# Reading the interface between a minibinder and retinol binding protein 7

A lone phenylalanine stands out at this site on retinol binding protein 7, set in a strand near the C-terminus among valines, lysines and glutamines. An 86-residue minibinder lies against it.

Target sequence: MAKLMKPQKVIQQNGDVFTIRTISSLRNYAIEFTVGKEFDEETKGVDNQKLKSLVTWDNGRLVCVQIGEKKNRGWVHWLEGDDLHLELTCEDQICKQVFKKVQETS

Starting binder: MELRFRFEKIEALSNGNVVVLRIEELPDSDLVRIRARDKDGKEVVVEVPAEAAAFLQGFVFSSFESPDELISALEEAFEEALRERR

Co-folded model of the target and the binder:
């Protein structure tokens, strides 16, 4: 029986430049941005929207505001120990998620 | 620097009338249990593959009148994605 994998989030950081990938066997989505620099985002395969997005730091949290057709759209990523928290917002709707760090051992 | 995280759970999903109260892993399974409730207290509990639960984040962009509607849309989206890969 083929095993479906839980989605993973891969975050790469080099200074202020981030890449955040969401990876699964059925769907992949990725963005690249520099903190403090507005970028164009297209959410292909999610809800297919074109956005002007800006990510900033706020109290140790990575906060994104996404400007497009829908109001109050954005997200927040932050760490608590080995947990990565993600809160997505759009209009009056909220989704809160937790991911567990995958440890790389020798 | 690269860090990798594996989906653990959705703590909350709210879209007005429907709230996903809990998503929990099942022992020795790649299924998760989803518990969703509306404002009237009607509740639906289903078990779906853990990867299907990732589709719930896209539902932050939609509205549902009942837990049944939300779950049906989730199952349909997952089945469609599987068919497209065949």
């Amino acid at each position: 029986m083929a095993k479906l994998m839980k989605p993973q989030k891969v975050i790469q950081q080099n200074g202020d430049v981030f890449t955040i990938r969401t990876i699964s066997s059925l769907r992949n989505y990725a963005i690249e941005f520099t903190v403090g620099k507005e970028f164009d985002e297209e959410t292909k395969g999610v809800d297919n929207q074109k956005l002007k997005s800006l990510v900033t730091w706020d109290n140790g949290r990575l906060v994104c505001v996404q400007i497009g057709e829908k109001k109050n759209r954005g997200w927040v990523h932050w760490l608590e120990g080995d947990d990565l928290h993600l809160e997505l917002t759009c209009e009056d709707q909220i989704c809160k998620q937790v991911f567990k760090k995958v440890q790389e051992t020798s | 620097m690269e860090l990798r995280f594996r989906f653990e759970k959705i703590e909350a999903l709210s879209n007005g009338n429907v709230v996903v109260l809990r998503i929990e892993e099942l022992p020795d399974s790649d299924l998760v249990r989803i518990r969703a409730r509306d404002k009237d207290g009607k509740e639906v509990v289903v078990e779906v593959p853990a990867e299907a639960a990732a589709f719930l984040q896209g539902f932050v962009f939609s509205s549902f009148e009942s837990p049944d509607e939300l779950i049906s849309a989730l199952e349909e989206a997952f089945e469609e994605a599987l068919r497209e890969r065949r």

That phenylalanine is target F99. The binder's first strand runs past it, forming backbone hydrogen bonds along target P7 to Q13 and I94 to V102, while its two helices reach neighbouring loops. All structures and binding effects here come from evaluating computer models, not from experiment. Each variant is built on the best design so far, the incumbent.

## K9->G and F61->A

Binder K9, in the first strand, pairs with target V98. F61, in the first helix, nestles among target V46, D47, R73 and C90. The substitutions are predicted to destabilize the complex, and no reliable pose emerges. Losing the well-surrounded ring is the likelier cause.

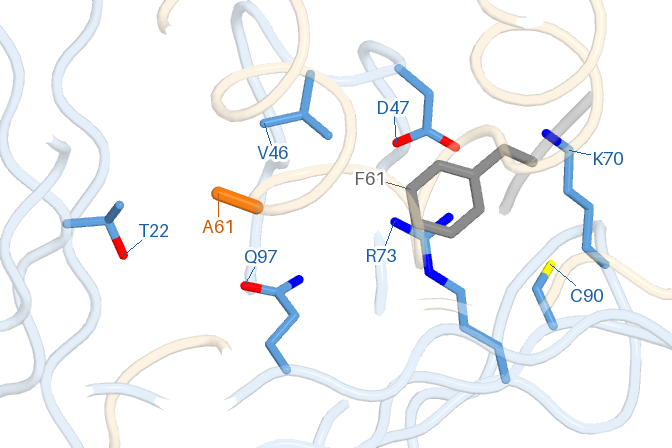
F61->A overlaid on the incumbent's pose near target V46, D47, R73 and C90, with the old side chain gray, the new orange and target residues blue. Only one of the repeated predictions is pictured each time, with dashes for its possible hydrogen bonds; the text follows the consensus of the predictions, so the two can differ.

## R6->W and E8->Q

These first-strand residues hydrogen-bond through their backbones to target K100 and V98, respectively. Predicted affinity roughly matches the incumbent's, which stays. Both bonds survive, and although Q8 loses side-chain contact with target K100, the pairing seems indifferent to these changes in charge.

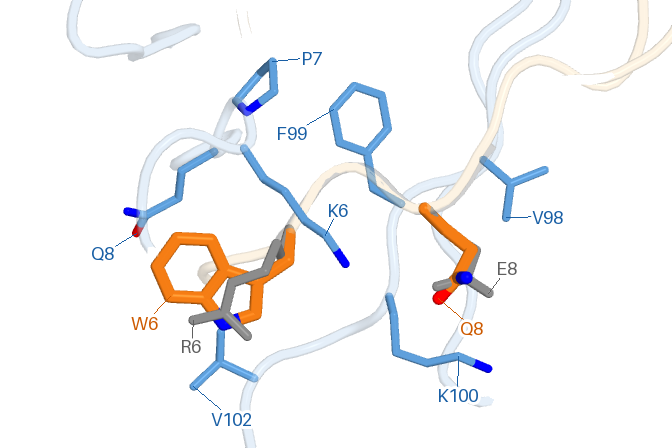
R6->W and E8->Q beside target Q8, V98, K100 and V102.

## E11->R, S14->F and E51->K

Strand residues E11 and S14 pair with target K96 and I94. E51, in the first helix, hydrogen-bonds to target S25 and the M5 backbone. The set disfavors predicted binding and yields no dependable pose. Two charge reversals beside a lysine-rich surface could be responsible, as could the added ring.

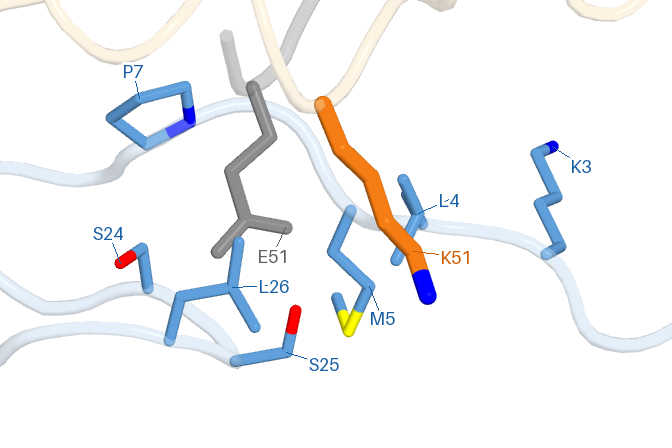
E51->K overlaid on the incumbent's pose near target L4, M5, S25 and L26.

## L3->G and K9->R

Binder L3 meets target I11 through its backbone, and K9 lies against target V98. The target is expected to be bound about as well as by the incumbent, which is retained. Both positions keep their pairing while the binder's N-terminal contacts rearrange, so the leucine side chain looks dispensable.

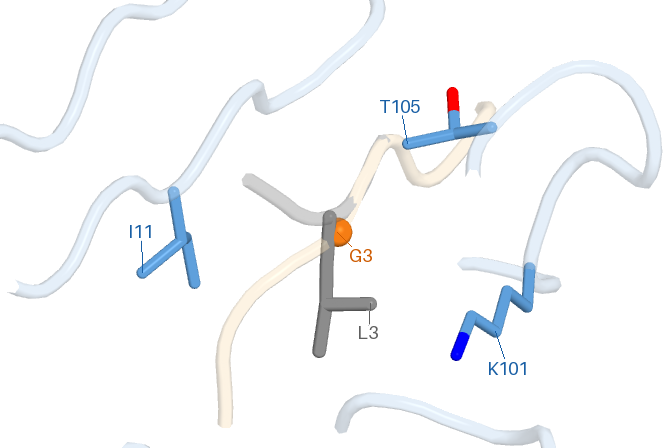
L3->G near target I11 and K101.

## K9->G and G58->M

Binder K9 flanks target V98, while G58, in the first helix, has no lasting target contact. The modelled complex is likely tighter, and this variant becomes the incumbent. G9 retains the backbone bond, and M58 reaches target R27, plausibly covering its aliphatic stem. Credit cannot be divided, but tolerance of G9 points to F61->A as the first variant's problem.

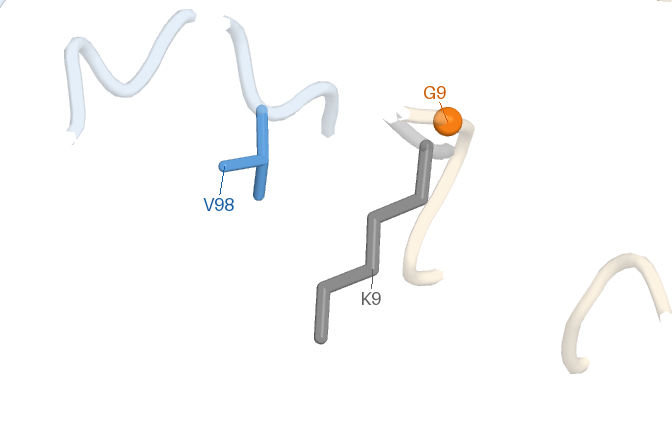
K9->G beside target V98.

## Q57->L, M58->Y and F78->V

Binder Q57 hydrogen-bonds to target Q97, M58 touches target R27, and F78, in the second helix, covers target L4 and L26. The combination is predicted to destabilize the complex severely, leaving no trustworthy pose. A lost hydrogen bond, a rigid ring and reduced hydrophobic cover could each contribute.

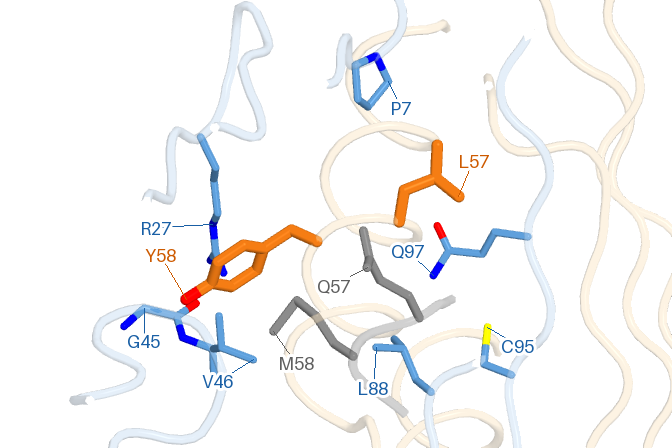
Q57->L and M58->Y overlaid on the incumbent's pose near target R27, V46 and Q97.

## R6->M and V60->N

Binder R6 touches target K6 and V102. V60, in the first helix, sits against target L88, T89 and Q93 to C95. Predicted affinity falls sharply, and the pose is uncertain. Since position 6 accepted tryptophan, I suspect the polar asparagine in valine's partly hydrophobic niche.

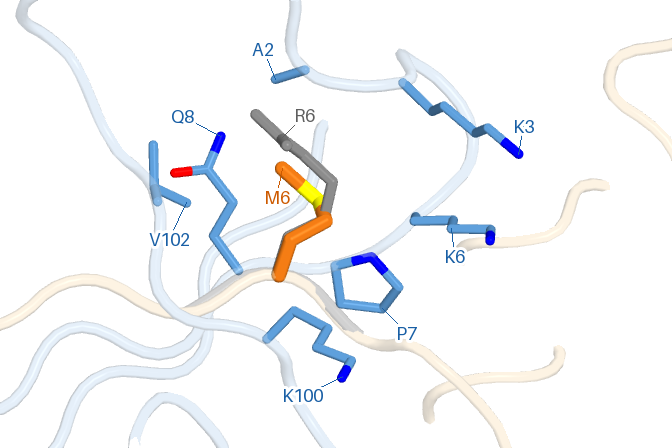
R6->M near target K6, Q8 and V102.

## E2->D, L3->Y and F78->A

Binder E2 touches target V10 and hydrogen-bonds to Q12, L3 pairs with target I11, and F78 covers target L4 and L26. Together the substitutions disfavor computed binding. Y3 adds contact with target I11, but the shorter D2 loses V10 and the hydrogen bond, and A78 only grazes target L4. Those losses probably outweigh the gain.

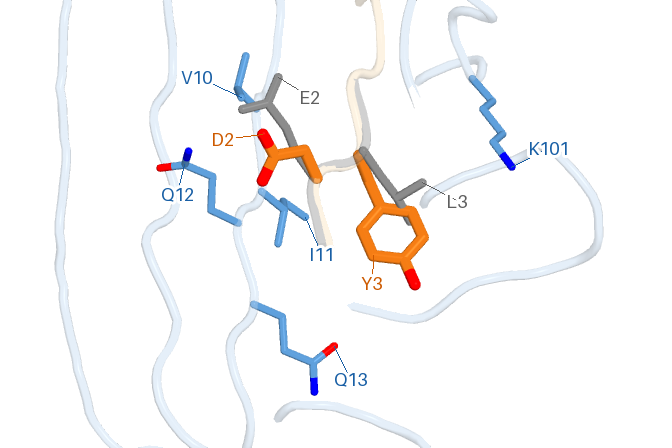
E2->D and L3->Y along target V10, I11 and Q12.

## F5->G and E11->M

In the first strand, F5 lodges among target L79, L84 and F99 to K101, while E11 adjoins target K96 and V98. The target is predicted to be bound far worse, with no credible pose. Emptying the hydrophobic pocket is the obvious suspect, though the lost carboxylate may matter too.

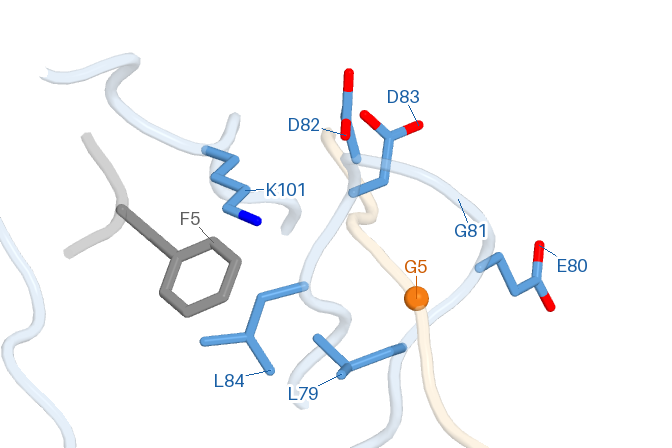
F5->G overlaid on the incumbent's pose near target L79, L84 and K101.

## F7->P and V60->I

Binder F7 touches target F99 and hydrogen-bonds to the target P7 backbone, and V60 occupies the niche by target L88. The modelled complex is likely looser. Proline, which lacks an amide hydrogen and suits strands poorly, loses the backbone bond. I60 keeps only target C95, suggesting that it also fits less well.

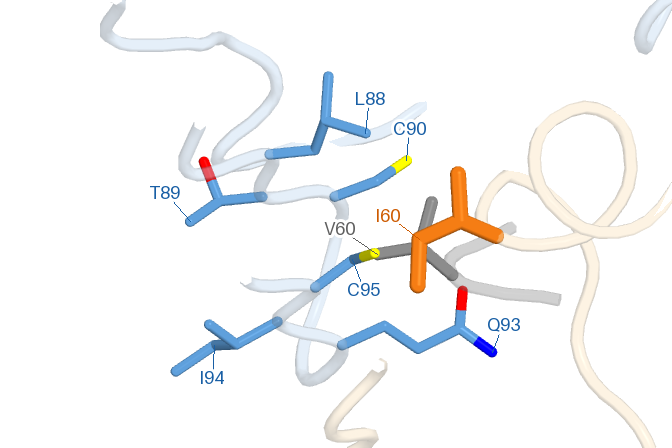
V60->I near target L88, T89, I94 and C95.

## N15->Y and F61->Q

Strand residue N15 brushes target Q93, and F61 fills the hollow by target V46 and C90. Strong destabilization is predicted, without a reliable pose. Glutamine probably cannot replace the ring's broad nonpolar face, although the tyrosine's share is unknown.

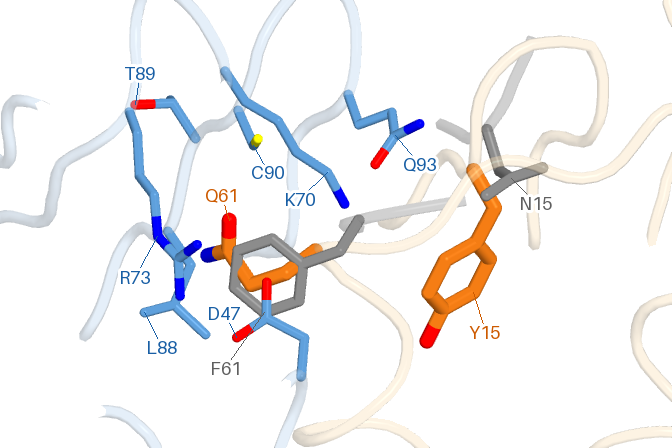
N15->Y and F61->Q near target D47, R73, C90 and Q93.

## S14->G and F59->V

Binder S14 pairs with target I94, and F59, in the first helix, makes no persistent target contact. Predicted affinity rises greatly, making this the incumbent. G14 keeps the pairing and V59 skims target Q93. Binder N15 now meets target D92 and Q93, and F64 gains a backbone hydrogen bond with Q93, though some first-helix contacts lapse. Smaller side chains may let the binder settle around this turn.

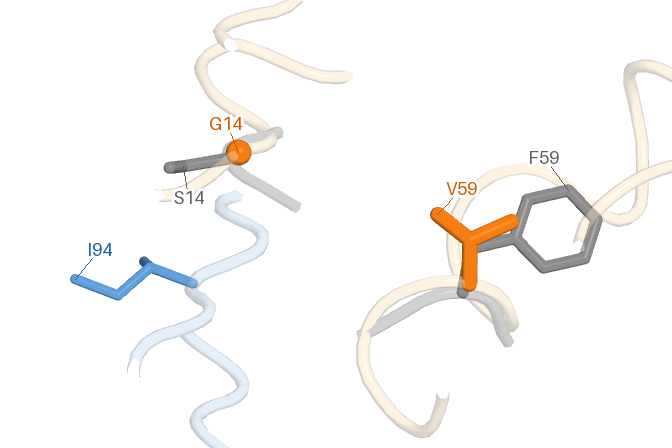
S14->G and F59->V with target I94.

## F55->E and F61->P

In the first helix, F55 rests on target L26 and R27, and F61 lies between target V46 and C90. The pair strongly disfavors predicted binding, and no convincing pose results. Proline both removes the ring at 61 and constrains the backbone, making it the likelier culprit.

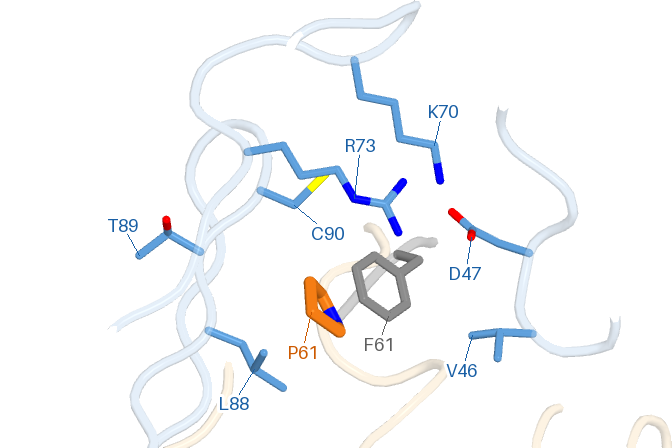
F61->P near target V46, D47, R73 and C90.

## L13->F, S62->L and S63->T

Strand residue L13 touches target C95. In the loop after the first helix, S62 has a backbone hydrogen bond with target Q93, which S63 just reaches. The target is expected to be bound much worse. F13 turns to target I94 and K96, L62 and T63 move toward target V46, and binder A12 loses its pairing with target K96. Added bulk seems to disturb both strand and loop.

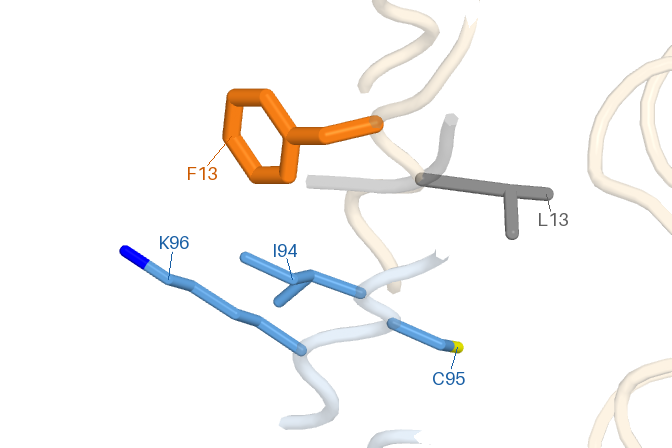
L13->F beside target I94, C95 and K96.

## E2->R, F55->E and P67->A

Binder E2 hydrogen-bonds to target Q12, F55 covers target L26 and R27, and P67, in the second helix, has no steady partner. The modelled complex is likely tighter, and all three substitutions enter the incumbent. E55 keeps both neighbours and forms a salt bridge with target R27, a plausible source of the gain. R2 loses the hydrogen bond and approaches the like-charged target R21, while A67 still makes no lasting contact. Tolerance of E55 further implicates the earlier F61->P.

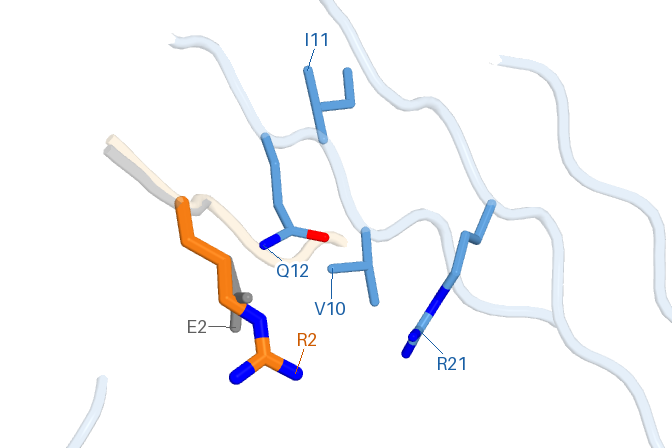
E2->R near target V10, Q12 and R21.

## L13->F and S62->L

Binder L13 again starts against target C95, with S62 bonded to target Q93. The predicted complex is greatly destabilized, even without S63->T. F13 still touches target C95, but L62 loses its hydrogen bond, as does binder Q57 with target Q97. This corner probably has little room for one or both larger residues.

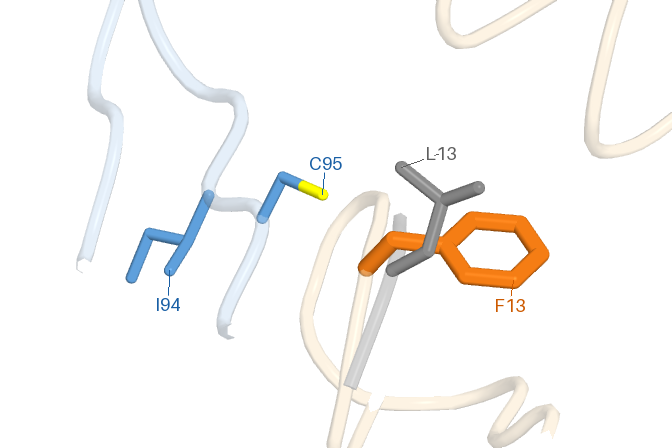
L13->F beside target I94 and C95.

## M1->T and E11->Y

Binder M1 pairs with and touches target Q13, and E11 does likewise with target K96, also reaching V98. Computed affinity drops steeply. Both backbone bonds persist, but the side-chain contacts with target Q13 and K96 go. The pose shifts, breaking binder E25's salt bridge with target K6. An acid may suit the neighbourhood of target K96, though position 11 is never changed alone.

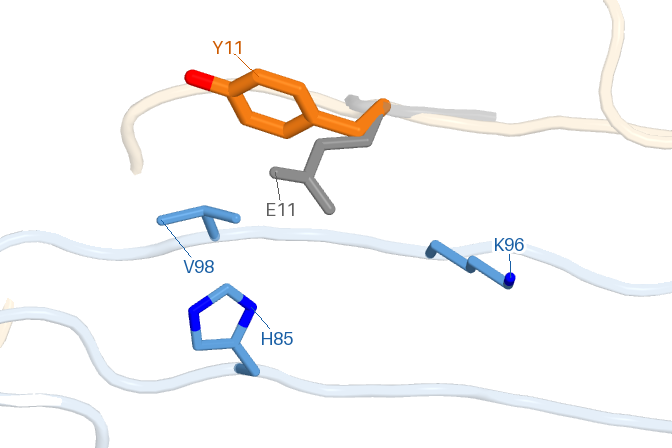
E11->Y near target H85, K96 and V98.

## A12->Q, F61->A and A77->N

Strand residue A12 pairs with target K96, F61 occupies its hollow, and A77, in the second helix, has a backbone hydrogen bond with target R27. The trio heavily disfavors predicted binding. Q12 adds a hydrogen bond to target K96, but the pose shifts, N77 disengages and A61 ends up by target P7. The ring probably helps hold the helix in place.

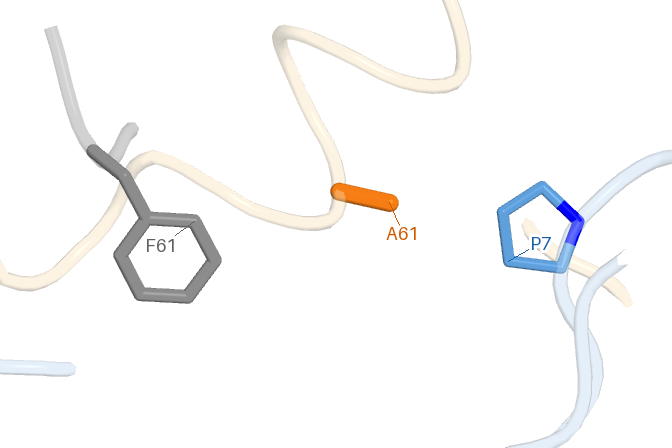
F61->A near target P7, with the old binder overlaid on the new pose.

## The resulting design

The best design carries E2->R, K9->G, S14->G, F55->E, G58->M, F59->V and P67->A. It has a confidently modelled interface and is predicted to bind far better than the starting binder.

Final binder: MRLRFRFEGIEALGNGNVVVLRIEELPDSDLVRIRARDKDGKEVVVEVPAEAAAELQMVVFSSFESADELISALEEAFEEALRERR

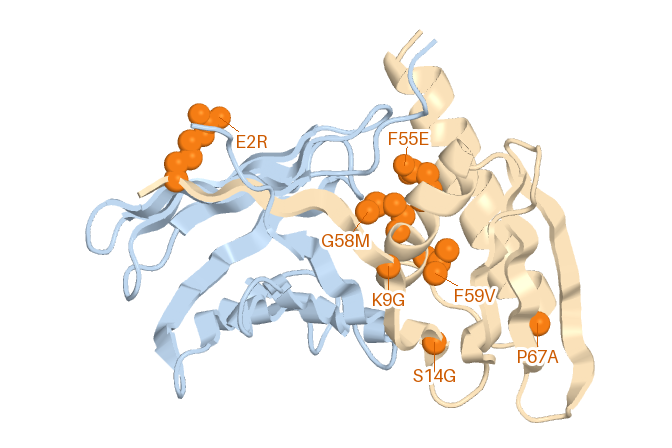
The final complex, with the target pale blue, the binder pale orange and side chains that differ from the start as orange spheres.

## What this target wants

The predictions favor an unbroken first strand paired with the target's backbone, with binder F5 in the pocket by target L79 and L84, and F7 against target F99. Positions 3, 6, 8 and 9 tolerate some variation. From the helices, they favor an aromatic ring at 61, valine at 60 and a large hydrophobe at 78 over target L26. Methionine at 58 and glutamate at 55 suit target R27, and small residues at 14 and 59 accompany the largest gain.

They argue against proline within the strand, a polar residue at 60, trimming the phenylalanines at 5, 61 or 78, replacing E11, and enlarging 13 and 62 together. Because every variant combines substitutions, these preferences for individual positions remain inferences.